The starting design was a 75-residue minibinder of four helices, set against a largely hydrophobic surface of an SRPBCC family protein. All structures and binding effects described here were inferred by computation, and none was measured.

Target sequence: MISKSQSIMINSSIEICFKTPIYCDVKEIMTGYGPLPASEGVIEDYTWANPKGCRTVLAFGKPLCTEKIISREENSYWKYELINFQQSTFFFVKKVIGEITINESKSNQCKVKTRYTFVHKGILSWPITFLFVHLLWSGLQKKGINNIKKLAENNPSFMYPKAKNS

Starting binder sequence: DEFIKQLGKFFTPSKSKRFVIRRELVDMLKDMSEEEIKLMKENFKEVVKKFPDEKKRKFLLDTFEEAEKEALALK

Folding the sequences together gives this model.
């Protein structure tokens, strides 16, 4: 398994910092990095954001994988998984475990940490997984947490989406 | 293979990348036996050989060798 963690200080309430990463339009977070494309959105229903909730991630004009909420600890922690990868670009990936930890440092300032763990398909896939995580994914992850910061700070009364109402 | 070519074209070697990659490699290798490290090194070389740029291949191989030495020294 190959993991990468990154953290950022966000000047917003703990509730906004907790909800923004999961509730916002994923196209605002996953904006691409190098050869990694920007998000083409998701197909989700009312179960998303709660444990056992799932959504379909779209890339290259078709389904890429299923994203599933595993754990939700209010204002503190998210755990989710990316499973059932359906595109050959990710041939080496069995699943990805995402974790988000939120710690309040003071009023309206939180440290938000993201950790992604790539579970590769056996030992022979480890070098490509290692290089992918630390050369490409880490850049996408960094852009993602910066985008979360911008959303959370520019939208202090963030209207949790039911974003499907737009 | 196409993915490896794109990966190889994208990244630019730097001191910060060398440090990050070396640290991550040491953390992974430090818990392995010498035989496991040899196997991992052979697998790493096979992937790196597919990179099109000689400077990038050397950067990655040199970084692995530094991490290997550091991991073995921790035993």
């Amino acid at each position: 398994m190959i993991s990468k963690s990154q953290s950022i200080m966000i000047n917003s309430s703990i509730e906004i910092c907790f909800k923004t990463p999961i509730y916002c339009d994923v196209k605002e977070i996953m904006t691409g990095y190098g050869p990694l494309p920007a998000s083409e959105g998701v197909i989700e229903d009312y179960t998303w954001a709660n444990p056992k909730g799932c959504r379909t991630v779209l890339a290259f004009g078709k389904p890429l994988c299923t994203e599933k909420i595993i754990s939700r600890e209010e204002n503190s922690y998210w755990k989710y998984e990316l499973i059932n990868f359906q595109q050959s670009t990710f041939f080496f990936v069995k699943k990805v475990i995402g974790e988000i930890t939120i710690n309040e440092s003071k009023s309206n300032q939180c440290k938000v940490k993201t950790r992604y763990t790539f579970v590769h398909k056996g030992i022979l896939s480890w070098p490509i997984t290692f290089l992918f995580v630390h050369l490409l994914w880490s850049g996408l992850q960094k852009k993602g947490i910066n985008n979360i910061k911008k959303l959370a700070e520019n939208n202090p009364s963030f209207m949790y989406p039911k974003a499907k109402n737009s | 293979d196409e993915f490896i070519k794109q990966l190889g074209k994208f990244f630019t070697p730097s001191k910060s990348k060398r440090f990050v990659i070396r640290r991550e490699l040491v953390d992974m290798l430090k818990d392995m036996s010498e035989e496991e490290i040899k196997l991992m090194k052979e697998n790493f070389k096979e992937v790196v050989k597919k990179f099109p740029d000689e400077k990038k291949r050397k950067f990655l191989l040199d970084t692995f060798e530094e991490a290997e030495k550091e991991a073995l020294a921790l035993k």

The binder sat around the target's helical stretch from I123 to L136. From helix 1, F3, I4 and L7 together covered target F92, I128, L131, F132, L135 and L136, while F10 reached the target's Y33–P35 loop. Helix 2 laid I21, E24, L25 and M28 along target W126, F130 and H134, and helix 3 brought M40, F44 and V47 against target I123, W126, P127 and I128. Binder F11, F51, L60 and F64 completed the interface.

In each step, swaps were made in the template, meaning the best binder so far, and judged against it.

## Step 1: E24Y+M40Y

E24Y+M40Y gave a poorer predicted binder. In helix 2, Y24 kept the glutamate's contacts with target F130 and H134, reached I2 and hydrogen-bonded to the backbone of S3. In helix 3, Y40 stayed on target I123 and W126 and added a backbone hydrogen bond to W126. These added contacts did not explain the decline, and the starting design remained the template.

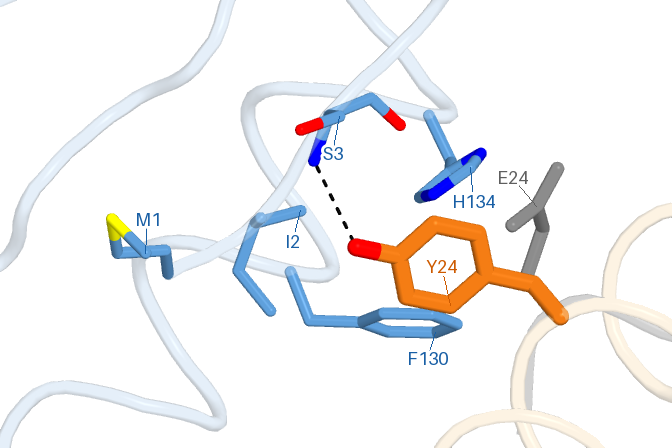
E24Y near target I2, S3, F130 and H134, with the old side chain in gray, the new one in orange and target residues in blue. Each close-up shows one of several predicted models, with close polar atoms joined by dashes; the text counts only contacts that most of the models share.

## Step 2: F3Y+F10L+F44I

With F3Y+F10L+F44I, predicted binding was reduced. Binder F3 had lain among target F92, I128 and F132, F10 against the Y33–P35 loop and L136, and F44 on W126. The variant could not be placed reliably, so neither the added hydroxyl nor either lost ring could be singled out.

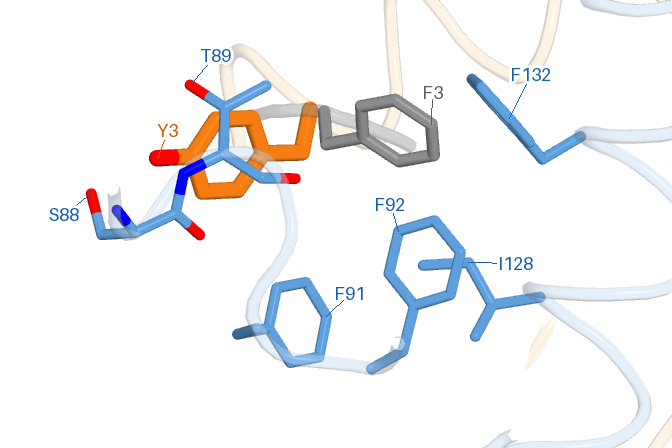
F3Y, with the variant laid onto the earlier design's pose, near target F91, F92, I128 and F132.

## Step 3: M40Y

Computed binding went up with M40Y alone, and this variant became the template. Tyrosine retained the methionine's packing against target I123 and W126 and gained a backbone hydrogen bond to W126, perhaps seating helix 3 more snugly. Since the step 1 variant differed only by E24Y, that swap accounted for the earlier decline.

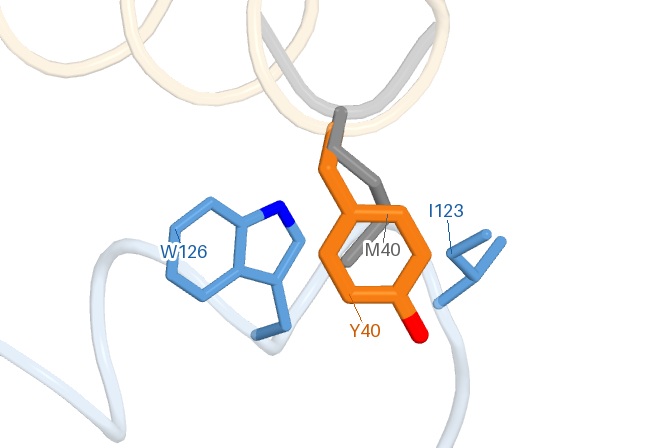
M40Y beside target I123 and W126.

## Step 4: L25W+N43Y

L25W+N43Y produced a far poorer predicted binder. Binder L25 had rested against target W126 and F130, whereas N43 had only grazed I123, L124, W126 and P127. No dependable pose emerged. The larger rings may have crowded the space around target W126, although their effects could not be separated.

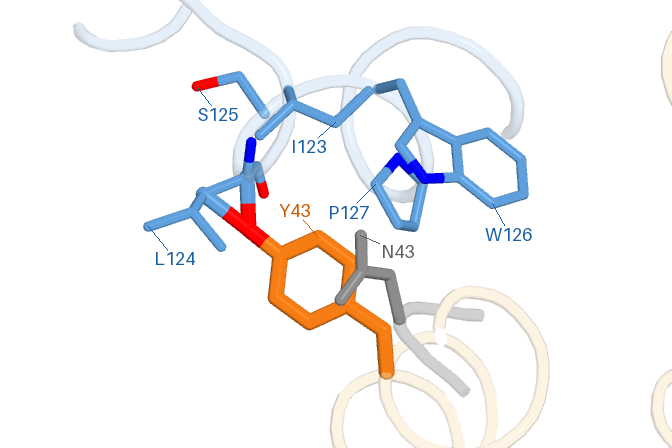
N43Y beside the target stretch from I123 to P127.

## Step 5: I21V+L60Y

Predicted binding was reduced by I21V+L60Y. The shorter V21 in helix 2 still touched target F130 but no longer L135, and Y60 in helix 4 met target L131 as leucine had. Binder L7 also lost target L135, and binder F10 lost Y33. Thinner coverage of these side chains was a plausible cause.

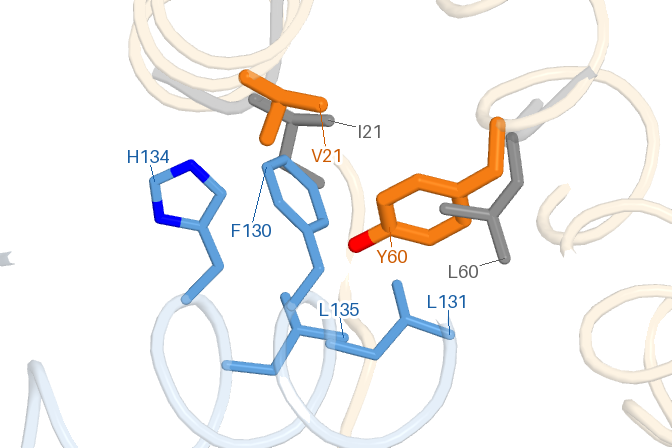
I21V+L60Y with target F130, L131, H134 and L135.

## Step 6: F10V+F11Y

Computed binding went down after F10V+F11Y. Binder V10 held target P35 and L136 but gave up Y33 and G34, suggesting that valine was too small to span the loop as a ring did. Y11, just past helix 1, stayed on target L135, while binder I21 lost it. Neither swap was tested alone.

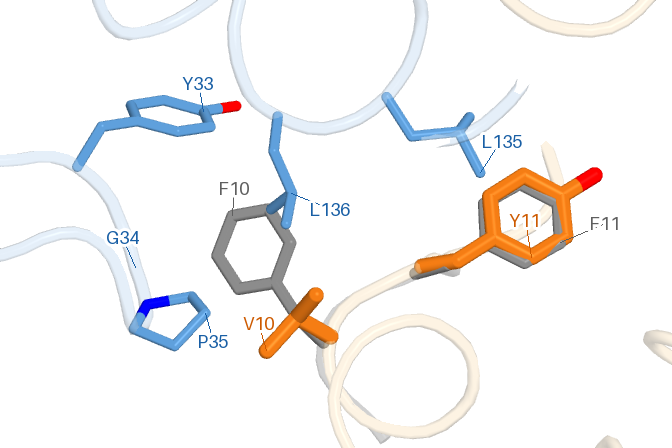
F10V+F11Y with target Y33, G34, P35, L135 and L136.

## Step 7: E24D

The E24D variant was a poorer predicted binder. Aspartate preserved the salt bridge to target K4 and the packing against F130 and H134, and added a hydrogen bond to H134. Elsewhere, binder L7 gained target F132 and binder N43 gained P127, but binder I21 lost L135. The shorter acid may have shifted helix 2, though the contacts gave no clear explanation.

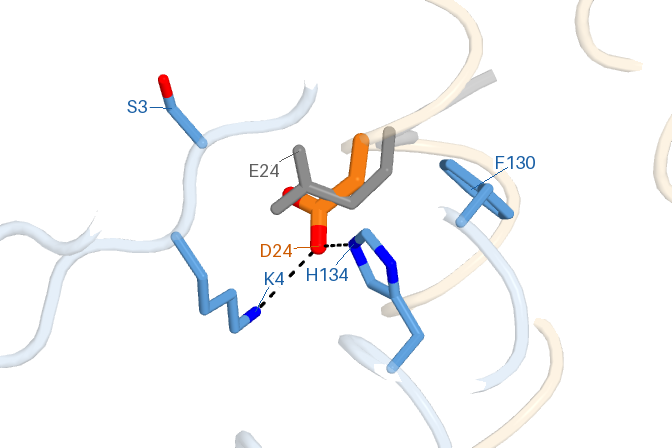
E24D among target S3, K4, F130 and H134.

## Step 8: F11L+E24Y

F11L+E24Y reduced predicted binding. Binder Y24 exchanged the salt bridge with target K4 for contact with I2 and a hydrogen bond to the S3 backbone. L11 remained on target L135, but binder L7 and I21 both left it. New contacts from binder L7 to target F132 and from binder F44 to F130 apparently did not compensate. The result agreed with the earlier cost of E24Y.

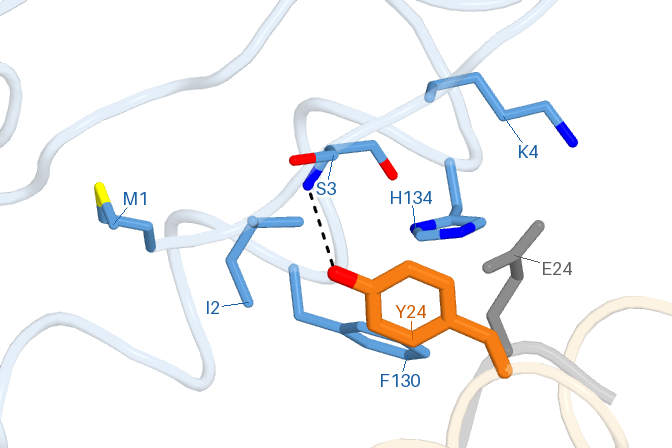
E24Y among target I2, S3, K4, F130 and H134.

## Step 9: F44I

With F44I, computed binding went down. In helix 3, I44 kept target W126 and added P127, while binder M28 and N43 picked up F130 and W126, respectively. In helix 1, however, L7 lost target L135 and F10 lost Y33. The ring at position 44 may therefore have helped position the binder as a whole.

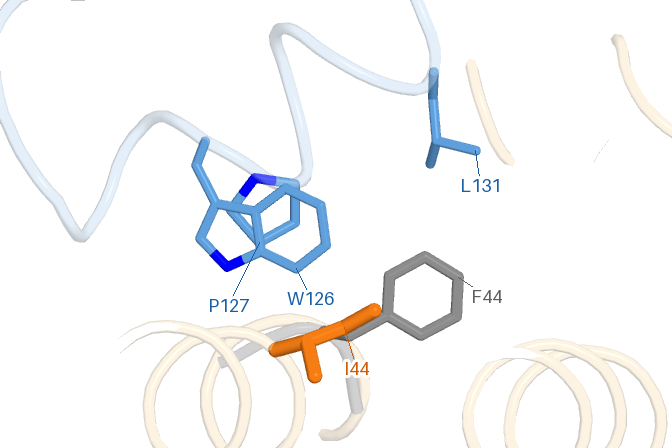
F44I next to target W126, P127 and L131.

## Step 10: F3E+E24F

Predicted binding was greatly reduced by F3E+E24F. Binder F3 had nestled among target F91, F92, I128 and F132, and E24 had paired with target K4. The variant's placement was uncertain. Putting a charge into a hydrophobic cluster was probably costly, and removing the acid beside K4 may have added to the loss.

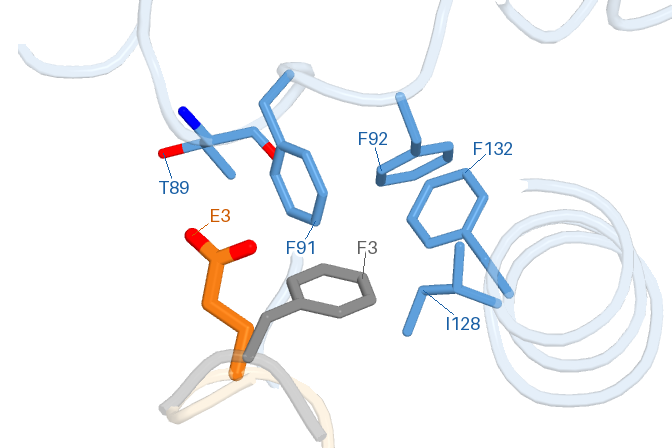
F3E, with the variant laid onto the earlier design's pose, near target F91, F92, I128 and F132.

## Step 11: E24H+N43R+L60Y

E24H+N43R+L60Y made a much poorer predicted binder. The swaps removed the acid facing target K4, put a positive charge near L124, W126 and P127, and enlarged the side chain facing L131. Without a trustworthy pose, the decline could not be traced to any one of them.

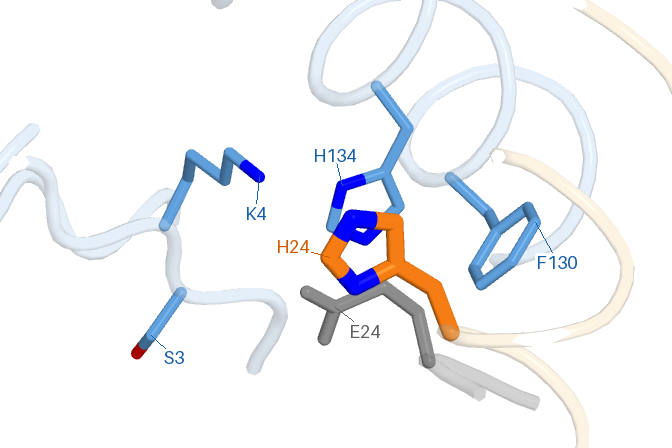
E24H near target S3, K4, F130 and H134.

## Step 12: F11A+Y40E+F64M

Predicted binding was essentially unchanged by F11A+Y40E+F64M, and the M40Y template was kept. A11 only brushed target L135, E40 lost I123 but packed against and hydrogen-bonded to W126, and M64 lost steady contact with W126. Meanwhile, binder F3, L7 and F44 gained target T89, F132 and L131, respectively. The replaced rings appeared dispensable in this combination, possibly because these gains offset their loss.

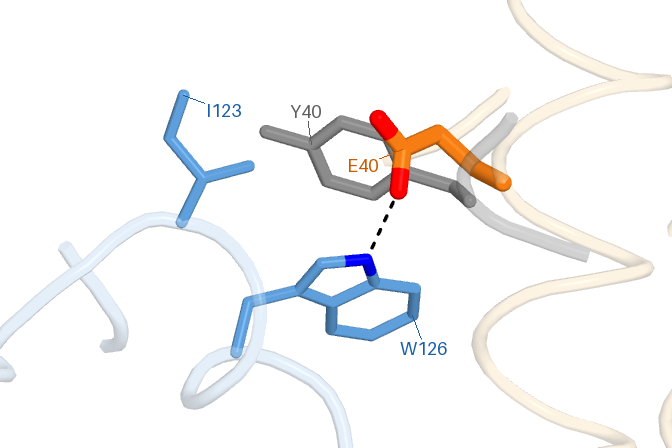
Y40E beside target I123 and W126.

## Step 13: F44L

F44L sent computed binding down. Leucine touched target P127 in place of W126. Binder F3 gained target T89 and binder N43 gained L124, but binder L7 again lost L135. Both leucine and isoleucine had now fallen short, suggesting that position 44 needed the size or flat shape of phenylalanine as well as its hydrophobicity.

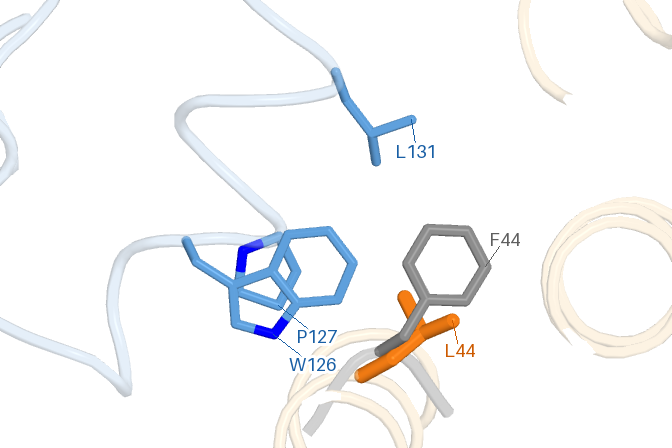
F44L next to target W126, P127 and L131.

## Step 14: F3L+Y40R

F3L+Y40R gave a better predicted binder, and both swaps entered the template. L3 kept target F92, I128 and F132 while releasing F91. R40 lay against target I123 and W126, presumably through its long hydrocarbon stem, without the backbone hydrogen bond, which was thus not essential. Binder F44 gained target L131. The fit may have become closer, but neither swap could be credited alone.

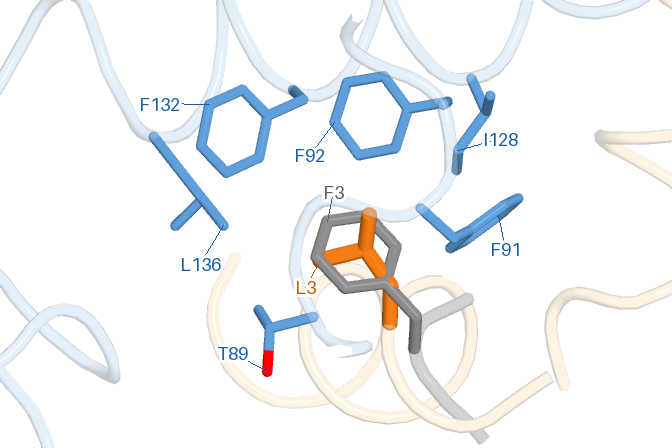
F3L among target F91, F92, I128 and F132.

## Step 15: L3I+N43L

Predicted binding was improved by L3I+N43L, and the pair was carried forward. Binder I3 held target I128 and F132 but not F92. Where N43 had made only glancing contact, L43 settled against target I123 and W126. Binder L7 also gained target F132, and binder L39 gained I123. A moderately sized nonpolar residue plausibly suited the greasy surface facing position 43, although L3I may also have contributed.

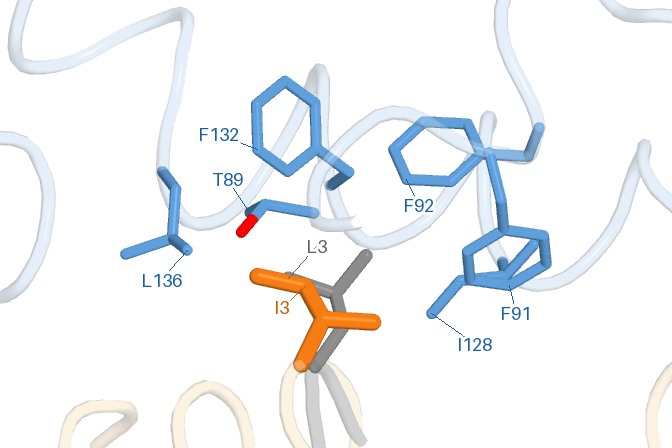
L3I among target F92, I128, F132 and L136.

## Step 16: R23L+E24P+F44A

After R23L+E24P+F44A, computed binding went down. Position 23 made no lasting target contact before or after. P24 still met target F130 and H134, while A44 kept W126 but lost L131. Binder R40 gained a backbone hydrogen bond to W126, yet binder L7, I21 and L39 lost target F132, F130 and I123, respectively. Proline may have distorted helix 2, and alanine may have left a cavity.

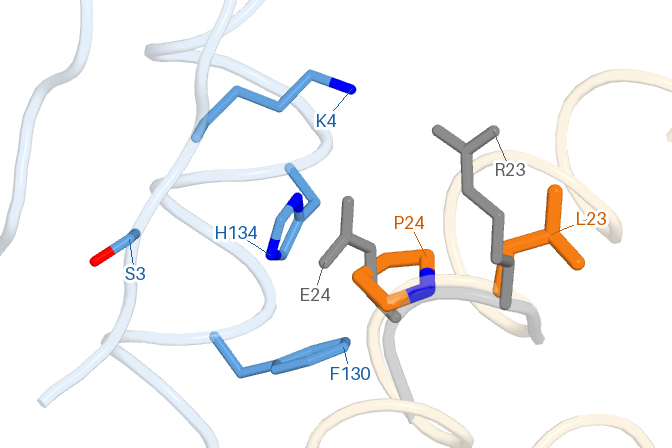
R23L+E24P near target S3, K4, F130 and H134.

## Step 17: F10W+I21L+V47A

Computed binding went up with F10W+I21L+V47A, and all three swaps were kept. W10 covered the same target Y33, G34, P35 and L136 with a broader ring, L21 added L135 to F130, and A47 stayed on P127. Binder L7, F11 and F64 lost target F132, L135 and W126, respectively. Fuller coverage of the loop or the reach of L21 could have outweighed those losses, but neither was isolated.

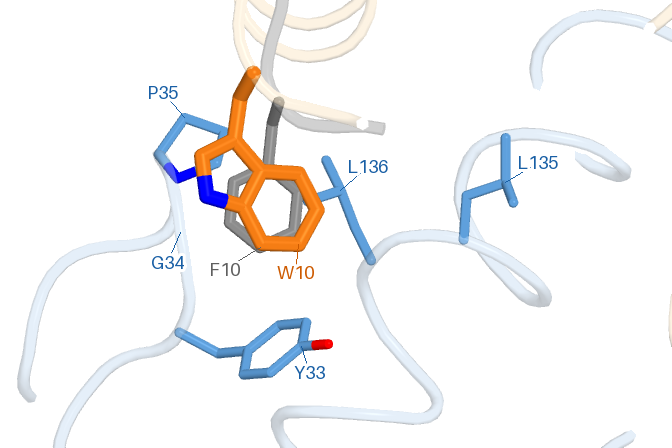
F10W against target Y33, G34, P35, L135 and L136.

## The final design

The step 17 variant was the best overall and a far better predicted binder than the starting design, with a confidently modelled interface. Relative to the start, it carried F3I+F10W+I21L+M40R+N43L+V47A.

Final binder sequence: DEIIKQLGKWFTPSKSKRFVLRRELVDMLKDMSEEEIKLRKELFKEAVKKFPDEKKRKFLLDTFEEAEKEALALK

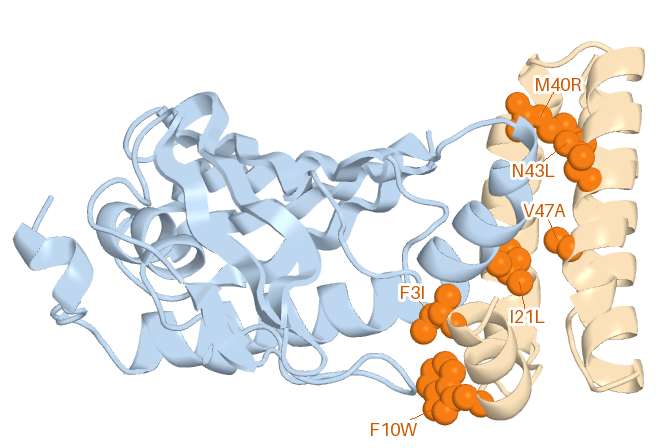
The whole final complex, with the target in pale blue, the binder in pale orange and side chains that differ from the start as orange spheres.

## What the predictions favored

The predictions favored continuous hydrophobic coverage of target I123 to L136 and the neighbouring loops. In binder helix 1, this meant a branched aliphatic residue at position 3 for target F92 and F132, leucine at 7 for L131, L135 and L136, and a large aromatic at 10 for the Y33–P35 loop. In helix 2, L21, L25 and M28 together covered target W126, F130 and L135, and glutamate fared best at 24, beside F130, H134 and K4. In helix 3, the favored arrangement placed phenylalanine at 44 against target W126 and L131, leucine at 43 on I123, and tyrosine or arginine at 40 along I123 and W126. Only the preferences for E24, F44 and tyrosine over methionine at 40 rested on isolated swaps. The rest came from combinations or from residues retained from the start.

The predictions argued most directly against replacing binder E24 or shrinking F44. With less certainty, they also disfavored a charge at position 3, smaller residues at 10, and bulky ones at 25 and 43. Several poorer predicted binders had loosened their hold on target L135, and added hydrogen bonds were no reliable sign of improved predicted binding.